# Mutating an antibody Fv against an Actinomycetes transposase

Target, a transposase from Actinomycetes: MGRQSYSAEFRRKVLDLLAWGRSVAAVAHDLDLSDQSICNWRRQDRIDRGEAPGLSSAENHSRRRGR

Starting Fv, numbered sequentially along each chain: VH: QVQLLQSGAELVRPGASVTLSCKASGYTLTTDNVHWVKQTPVRGLDWIGAFYPSLDIRASNQKVKGRAILTADKSSSTAYMELRSLTSEDSAVYYCTRGRPEVYLAVWGTGTTVTVSS VL: DVLMTQTPLSLPVSLGGQASISCRSSQSLVDMDGETYLEWYLQKPGQSPKLLIYKASNRFSGVPDRFSGSGSGTDFTLKISRVETEDLGVYYCFQSLASTLTFGGGTKLEIK

Predicted starting complex, target first:
């Protein structure tokens, strides 16, 4: 099994576990995910919610489609 | 205030199963995580497992692997733990507890005493 | 499993005095997010446990400021100043970092 793409719904579930206090290490272990993927998803979510600098998911999508 | 009301004391025989309940009052808990913790005088507090009903995600202590079945009923705001194949080592007080965002195991139930004897 | 070792097992103290409880974990409780996944609980006689401290040093809502948590990595301390009778009971440290969650063995705070 190579690298997997994860649905937005699944990524939201992971972020919800973190919001309720589950550590990145525990979620990574329980769901067989890399720590880096979880941290990247959390960083993007913070950007999308205006809590960190960077391009939102919407802005990234528009750029990929030619703006 | 949220309270977790647990079912009453249970006296069961070795080999049997028991189902403990944990009813939330005050608010609907459809997205809450629910943890179960065992307490004995000798070992103190032992985490059994957790169920996140809205996410359909479970985690459990390997020591109770396969014997603790965690479920929830959204309509009654009640979480359940079924313990199977009971032995005298399962005699304990069992707590349900839940976290809130940013904190862990913030609200604890009243506890259910389970006594396993022949 | 992460082993949580508390000392002392029993801690006699005078009313109005100070208590200090130690908790050592078998591995670091700091995650890649920089947070420390260590909690303290108090179980008073005949009651359910109650959360006192989360993320090593944050007091939970309603907990008096005479309770303080400190430490990082593997060594943690709970300090209780001006001990009152309502503080008596068993204190547990707890790690929430690993997949399997574990408690320390408990420290019974009692009056000399």
């Amino acid at each position: 099994m190579g690298r997997q793409s994860y649905s937005a719904e699944f990524r939201r579930k992971v972020l919800d576990l973190l919001a309720w206090g589950r550590s990145v290490a525990a979620v990574a272990h329980d769901l067989d995910l890399s720590d880096q993927s979880i941290c990247n998803w959390r960083r993007q979510d913070r950007i999308d919610r205006g809590e960190a600098p960077g391009l939102s998911s919407a802005e990234n999508h528009s750029r990929r489609r030619g703006r | 205030q949220v309270q977790l009301l647990q079912s009453g004391a249970e006296l069961v025989r070795p080999g049997a199963s028991v189902t403990l309940s944990c009813k939330a009052s005050g608010y609907t808990l459809t997205t809450d995580n629910v943890h179960w913790v065992k307490q004995t005088p000798v070992r103190g507090l032992d985490w059994i497992g957790a169920f996140y009903p809205s996410l359909d995600i479970r985690a459990s202590n390997q020591k109770v692997k396969g014997r603790a079945i965690l479920t929830a009923d959204k309509s009654s705001s009640t979480a359940y733990m079924e313990l199977r194949s009971l032995t005298s080592e399962d005699s304990a007080v069992y707590y349900c507890t839940r976290g809130r965002p940013e904190v862990y195991l913030a609200v604890w139930g009243t506890g259910t005493t389970v006594t396993v004897s022949s | 499993d992460v082993l949580m070792t508390q000392t002392p097992l029993s801690l006699p103290v005078s009313l109005g005095g100070q208590a200090s409880i130690s908790c050592r974990s078998s591995q670091s409780l700091v995650d890649m997010d920089g947070e420390t996944y260590l909690e303290w609980y108090l179980q008073k006689p005949g009651q359910s446990p109650k959360l006192l401290i989360y993320k090593a040093s944050n007091r939970f809502s309603g907990v008096p400021d005479r309770f303080s948590g400190s430490g990082s990595g593997t060594d943690f301390t709970l300090k209780i100043s001006r001990v009152e009778t309502e503080d008596l009971g068993v204190y547990y440290c707890f790690q929430s970092l690993a997949s399997t969650l574990t408690f320390g063995g408990g420290t019974k705070l009692e009056i000399k």

All structures and effects on binding were predicted by a model, not measured.

## 1. Light-chain D33N+L97I+S99L

In CDR-L1, D33 formed a salt bridge with target R42. In CDR-L3, L97 hydrogen-bonded through the backbone to target S23, and S99 to target R22 and D30. Introduced into this binder, the mutations were a large predicted setback.

No reliable pose emerged. Removing the charge at 33 and the hydroxyl at 99 may have cost polar anchors.

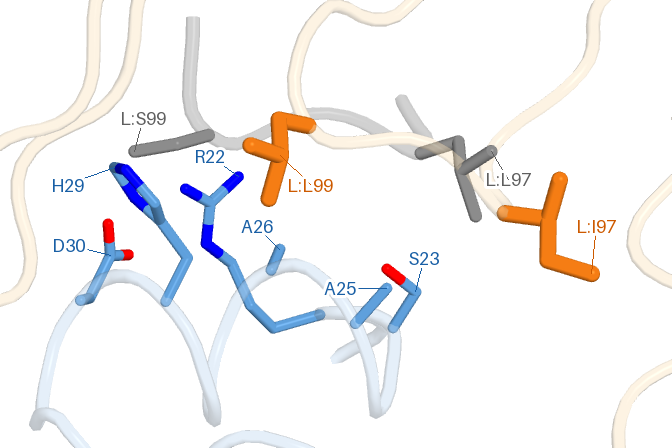
Light-chain S99L and L97I near target R22, S23, H29 and D30, with old side chains gray, new ones orange and target residues blue. Only one of the repeated predictions is pictured each time, with dashes for its possible hydrogen bonds; a bond that most other predictions lack is treated as absent in the text.

## 2. Heavy-chain S54R+L55D, light-chain D31L

In CDR-H2, S54 had no stable contact, while L55 lay against target K13 and L17. Light-chain D31 hydrogen-bonded to the backbone of target V24 and A25. The mutant produced a large loss in predicted binding.

The model could not place it confidently. Aspartate probably suited the greasy surface at L17 poorly, and leucine could not replace D31's hydrogen bonds.

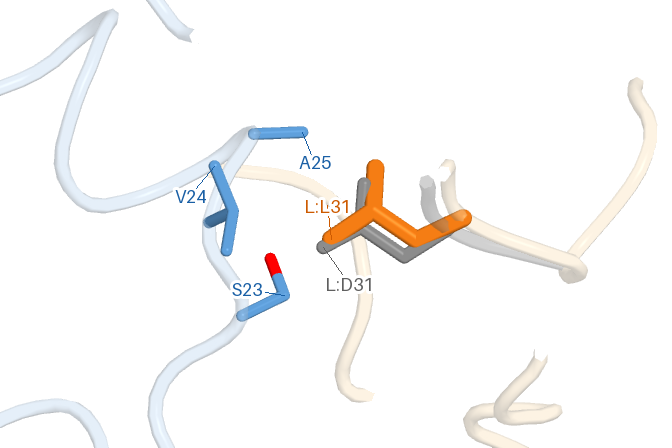
Light-chain D31L, superimposed on the starting pose, near target S23, V24 and A25.

## 3. Heavy-chain L55F, light-chain D33E+L101D

Heavy-chain L55 touched target K13 and L17, light-chain D33 paired with target R42, and light-chain L101 grazed target R22. The combination was a predicted gain and became the current lead.

F55 spread across target F10, K13, V14, L17 and L31, a largely hydrophobic helical patch that plausibly suited the larger ring. E33 kept the R42 salt bridge, and D101 added one to R22. Heavy-chain Y52 also gained a hydrogen bond to target D30. No single mutation could be credited.

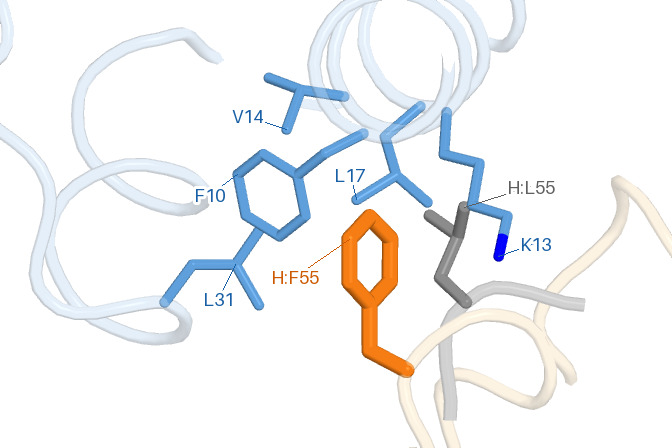
Heavy-chain L55F among target F10, K13, V14, L17 and L31.

## 4. Heavy-chain P101S, light-chain Y37P+L97T+S99G

Heavy-chain P101 rested on target W20. Light-chain Y37 and L97 met target S23, and S99 bonded to target R22, H29 and D30. Relative to the current lead, this mutant was likely to be strongly detrimental to binding.

It had no dependable pose. Several contacts were disturbed at once, and proline may have distorted CDR-L1.

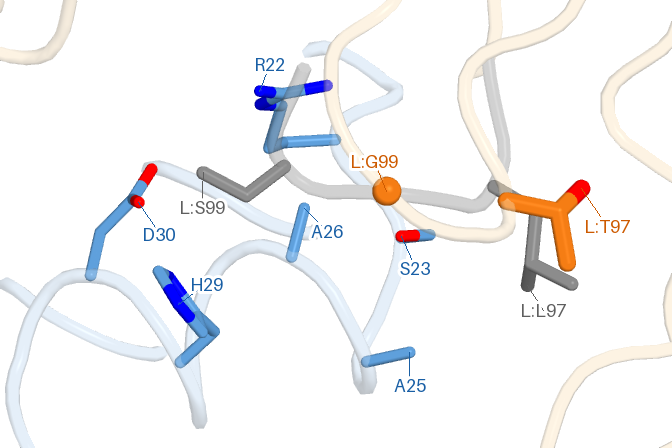
Light-chain S99G and L97T, superimposed on the lead's pose, near target R22, S23, H29 and D30.

## 5. Heavy-chain I57L+R98Q+R100F

I57 touched target L31, while the CDR-H3 arginines only brushed target W20 and, for R100, A19. Predicted affinity was essentially unchanged, so the current lead stayed.

L57 touched target D30 and L31, Q98 made no stable contact, and F100 remained peripheral. Neither arginine appeared essential.

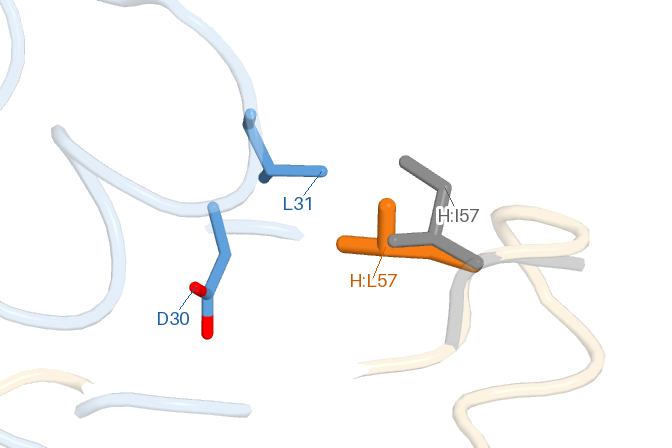
Heavy-chain I57L beside target D30 and L31.

## 6. Heavy-chain R100K, light-chain L97F+D101M

Heavy-chain R100 skimmed target A19 and W20. Light-chain L97 made a backbone bond to target S23, and D101 paired with target R22. These mutations were a major setback for modelled binding.

K100 changed little, and F97 kept the backbone bond while reaching target A25. M101 lay against R22 but could not balance its charge. That, with the loss of heavy-chain Y52's bond to target D30, probably outweighed the extra packing.

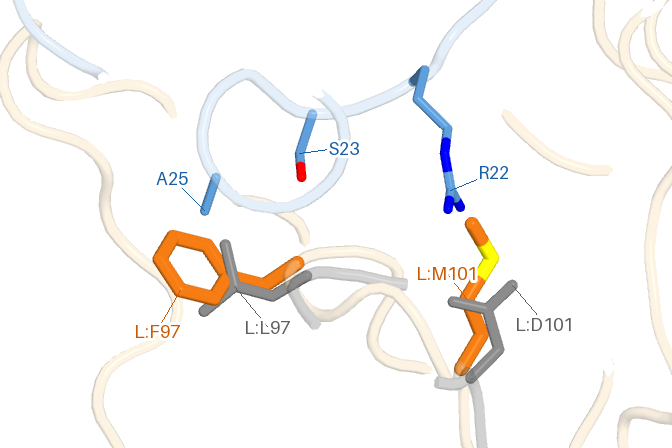
Light-chain L97F and D101M near target R22, S23 and A25.

## 7. Heavy-chain S54R+F55H+V103L, light-chain L97I

Heavy-chain F55 covered the hydrophobic patch, S54 grazed target K13, and V103 grazed target W20 and G21. Light-chain L97 bonded to target S23. The mutant produced a loss in computed binding.

L103 and I97 behaved much as before. R54 and H55 both made polar contacts with target D16, but H55 gave up F10, V14, L17 and L31. The new bonds apparently did not repay the lost hydrophobic burial.

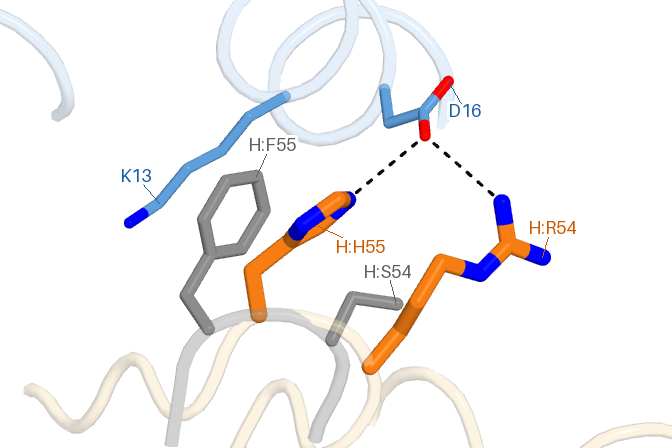
Heavy-chain F55H and S54R near target K13 and D16.

## 8. Heavy-chain T31N+Y52L+Y104D

T31 skimmed target W20. Y52 hydrogen-bonded to target R22 and D30, while Y104 lay on target G21 and R22 and bonded to the latter. The combination was a large predicted loss.

N31 had no stable contact, L52 offered only packing against target L17 and R22, and D104 touched just G21. Losing both tyrosines' hydrogen bonds was a plausible cause, though their shares could not be separated.

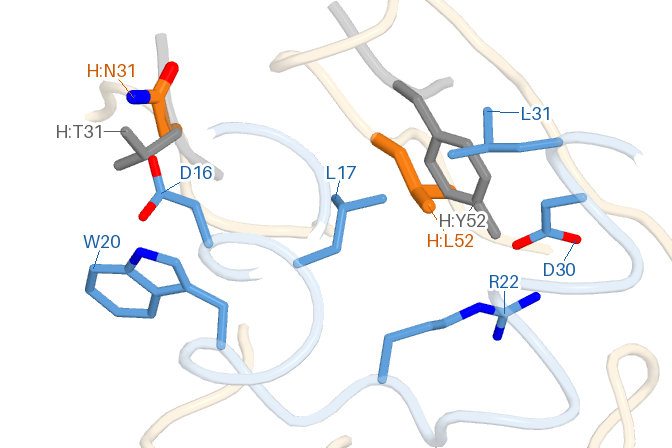
Heavy-chain Y52L and T31N with target L17, W20, R22 and D30.

## 9. Heavy-chain T31I+F55G+P101S, light-chain D101S

Heavy-chain T31 and P101 bordered target W20, F55 filled the hydrophobic patch, and light-chain D101 paired with target R22. This mutant was likely to be detrimental to binding.

I31 and G55 made no lasting contacts. Heavy-chain S101 gained a backbone bond to target A19, but light-chain S101 hardly reached R22. Vacating the patch and breaking the salt bridge probably both hurt.

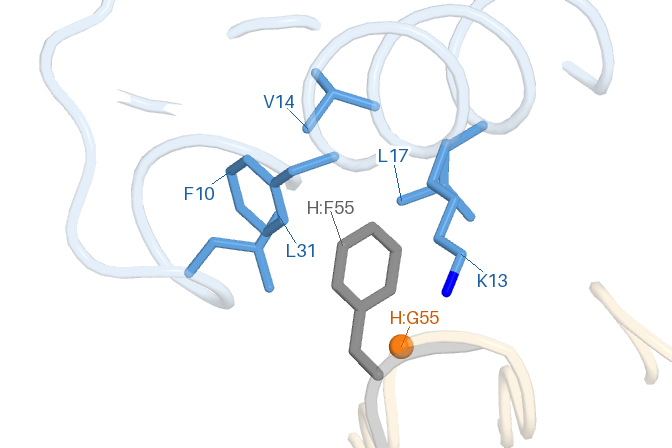
Heavy-chain F55G facing target F10, K13, V14, L17 and L31.

## 10. Heavy-chain T31K+Y52L+R100I+Y104D

T31 and R100 sat at the fringe near target W20. Both tyrosines bonded to target R22, and Y52 also to target D30. Predicted affinity fell sharply.

K31 formed a salt bridge with target D16, and I100 stayed peripheral. L52 packed without hydrogen bonding, D104 only grazed the target, and light-chain S99 lost its bonds to target H29 and D30. An outlying salt bridge seemed unable to replace that network.

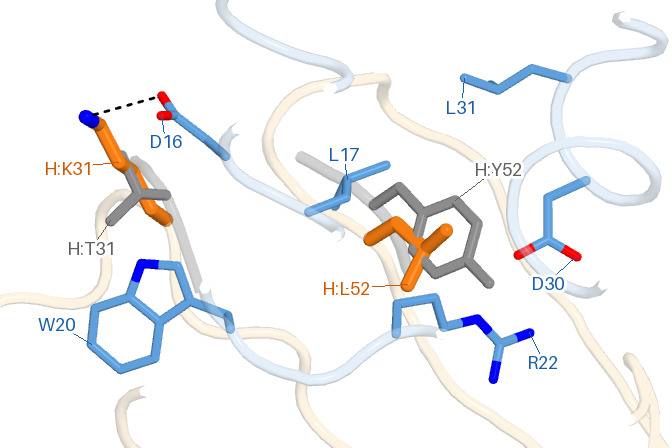
Heavy-chain Y52L and T31K with target D16, L17, R22 and D30.

## 11. Heavy-chain D32R+Y52F, light-chain S99G

Heavy-chain D32 rested on target W20. Heavy-chain Y52 and light-chain S99 each bonded to target R22 and D30, and S99 also to H29. The mutations were a predicted setback.

R32 added a salt bridge to target D16, but F52 and G99 lacked hydroxyls and made no bonds to D30. Light-chain D101 also lost its R22 salt bridge. Keeping the ring at 52 was apparently not enough.

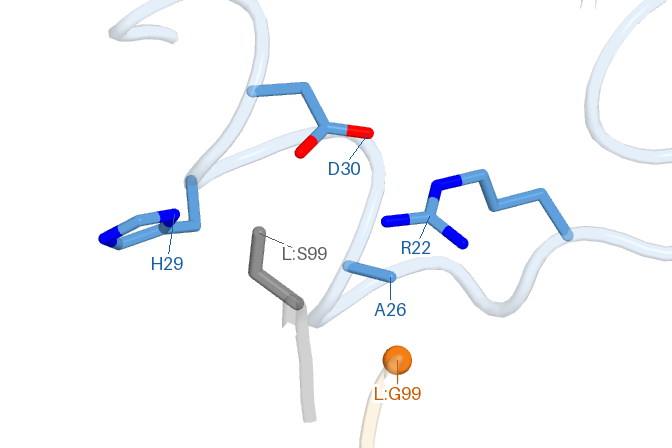
Light-chain S99G near target R22, A26, H29 and D30.

## 12. Heavy-chain D32V+R100I+E102G

D32 lay on target W20, R100 brushed target A19 and W20, and E102 made a backbone-to-backbone bond with A19. The mutant produced a gain in modelled binding and became the current lead.

V32 still touched W20, I100 stayed marginal, and G102 kept the backbone bond, which needs no side chain. The contacts did not explain the gain, although shedding charges near the tryptophan may have made burial easier.

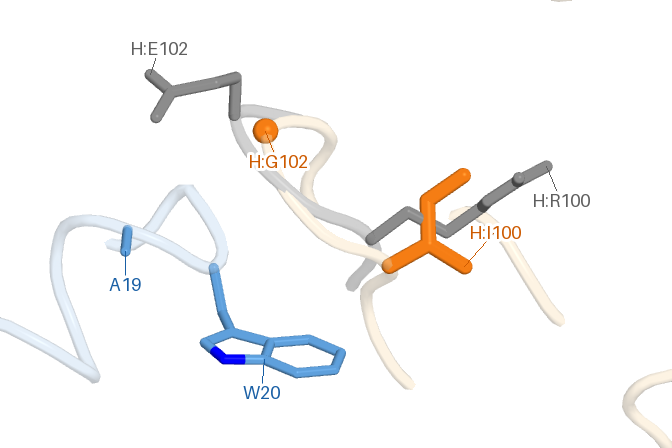
Heavy-chain E102G and R100I beside target A19 and W20.

## 13. Heavy-chain S54Y+F55M+G99L+P101Y

S54 grazed target K13, and F55 covered the hydrophobic patch. G99 skimmed target W20, while P101 packed against it. The combination was a predicted loss.

M55 reached the same residues as phenylalanine, and Y54 bonded to target D16. However, L99 and Y101 made no stable contact, and Y52 lost target D30. The bulkier CDR-H3 residues may have spoiled the fit around W20.

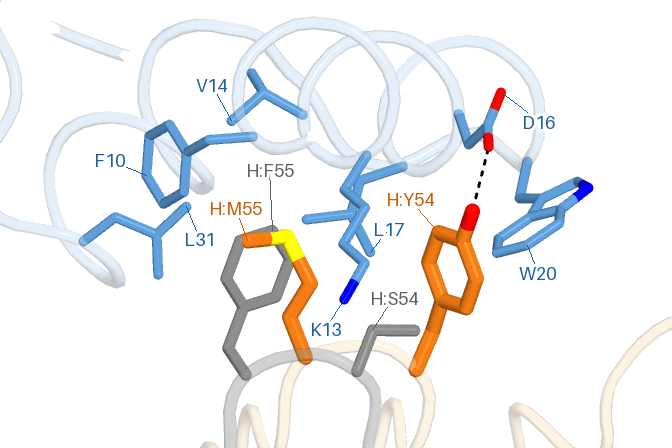
Heavy-chain F55M and S54Y near target F10, K13, D16, L17 and L31.

## 14. Heavy-chain Y104R, light-chain S96D+S99A

Heavy-chain Y104 packed against and bonded to target R22. Light-chain S96 brushed target R22 and S23, and S99 bonded to R22, H29 and D30. The mutant was expected to be strongly detrimental to binding.

R104 put a positive charge beside R22, and light-chain D101 lost its salt bridge there. D96 hardly touched the target, and A99 lost the bonds to H29 and D30. Charge repulsion probably contributed.

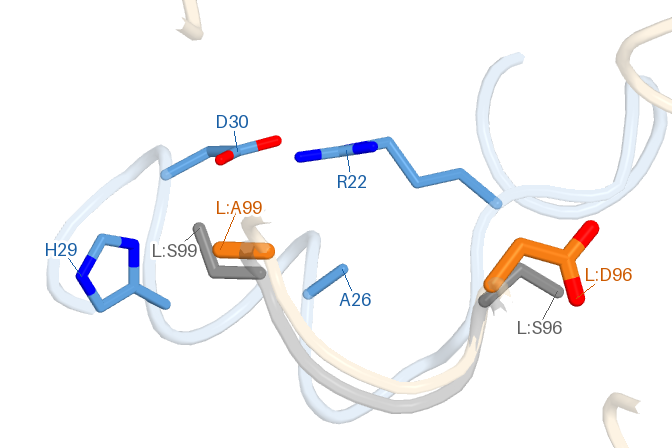
Light-chain S99A and S96D near target R22, A26, H29 and D30.

## 15. Heavy-chain F55W+Y104W, light-chain Y37N+A98L

Heavy-chain F55 occupied the hydrophobic patch, and Y104 lay on target G21 and R22. Light-chain Y37 touched target S23, and A98 skimmed target R22 and A26. Computed affinity dropped steeply.

No trustworthy pose remained to explain it. The larger side chains may have crowded the interface while N37 removed aromatic packing.

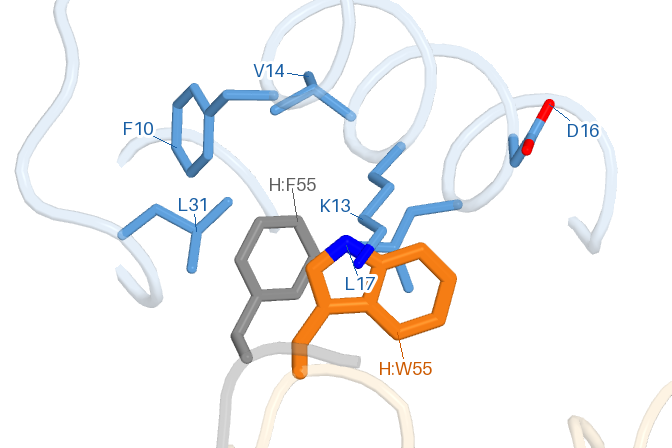
Heavy-chain F55W near target F10, K13, V14, L17 and L31.

## 16. Heavy-chain L29F+T31N+S54A+Y104D

L29 and T31 had no stable contacts, S54 grazed target K13, and Y104 bonded to target R22. The mutations were a predicted improvement, giving a new lead.

F29 reached target D16 and W20, A54 made a backbone bond to K13, and N31 stayed clear. D104 formed a salt bridge with R22 and a backbone bond with W20. These gains apparently outweighed light-chain S99's lost hydrogen bonds. Y104D had appeared in losing mutants 8 and 10, both carrying Y52L, which cast suspicion on Y52L, although other positions also differed.

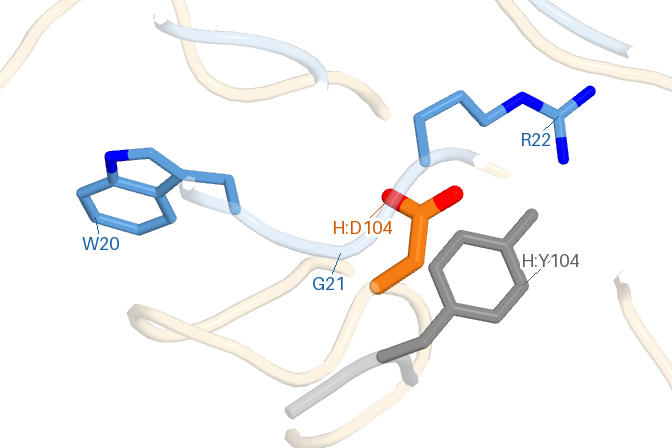
Heavy-chain Y104D with target W20, G21 and R22.

## What the predictions favored

Mutant 16, which retained the mutations of mutants 3 and 12, was the best overall, with a confident modelled interface and far better predicted binding than the start.

Final Fv: VH: QVQLLQSGAELVRPGASVTLSCKASGYTFTNVNVHWVKQTPVRGLDWIGAFYPAFDIRASNQKVKGRAILTADKSSSTAYMELRSLTSEDSAVYYCTRGIPGVDLAVWGTGTTVTVSS VL: DVLMTQTPLSLPVSLGGQASISCRSSQSLVDMEGETYLEWYLQKPGQSPKLLIYKASNRFSGVPDRFSGSGSGTDFTLKISRVETEDLGVYYCFQSLASTDTFGGGTKLEIK

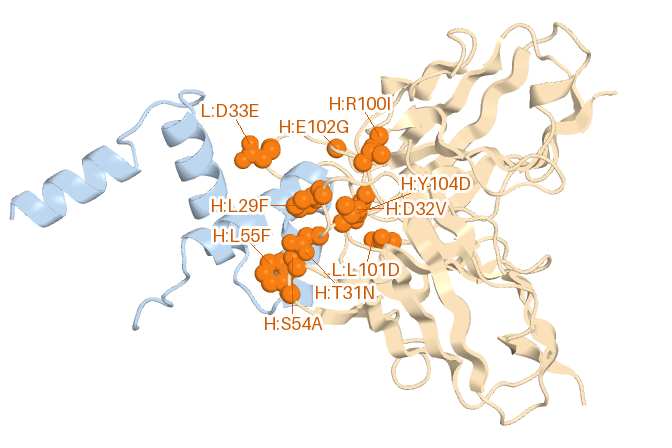
The final complex, with the target pale blue, the binder pale orange and side chains that differ from the start as orange spheres.

Because mutations always came in groups, these preferences are inferences. The predictions favored a sizeable hydrophobic residue, phenylalanine in the best design, at heavy-chain 55 against target F10, V14, L17 and L31. Target W20 suited uncharged packing from heavy-chain Y27, F29, V32 and P101, with CDR-H3 backbone bonds to A19 and W20.

Target R22 favored acids at heavy-chain 104 and light-chain 101, plus the tyrosine at heavy-chain 52, whose hydroxyl linked it with target D30. Light-chain 33 suited an acid facing target R42 and R46, while light-chain Y37, S96 and L97 held target S23.

The predictions argued against removing the Y52 hydroxyl, placing positive charge beside target R22, making heavy-chain 55 tiny or polar, and trading central contacts for polar bonds to target D16.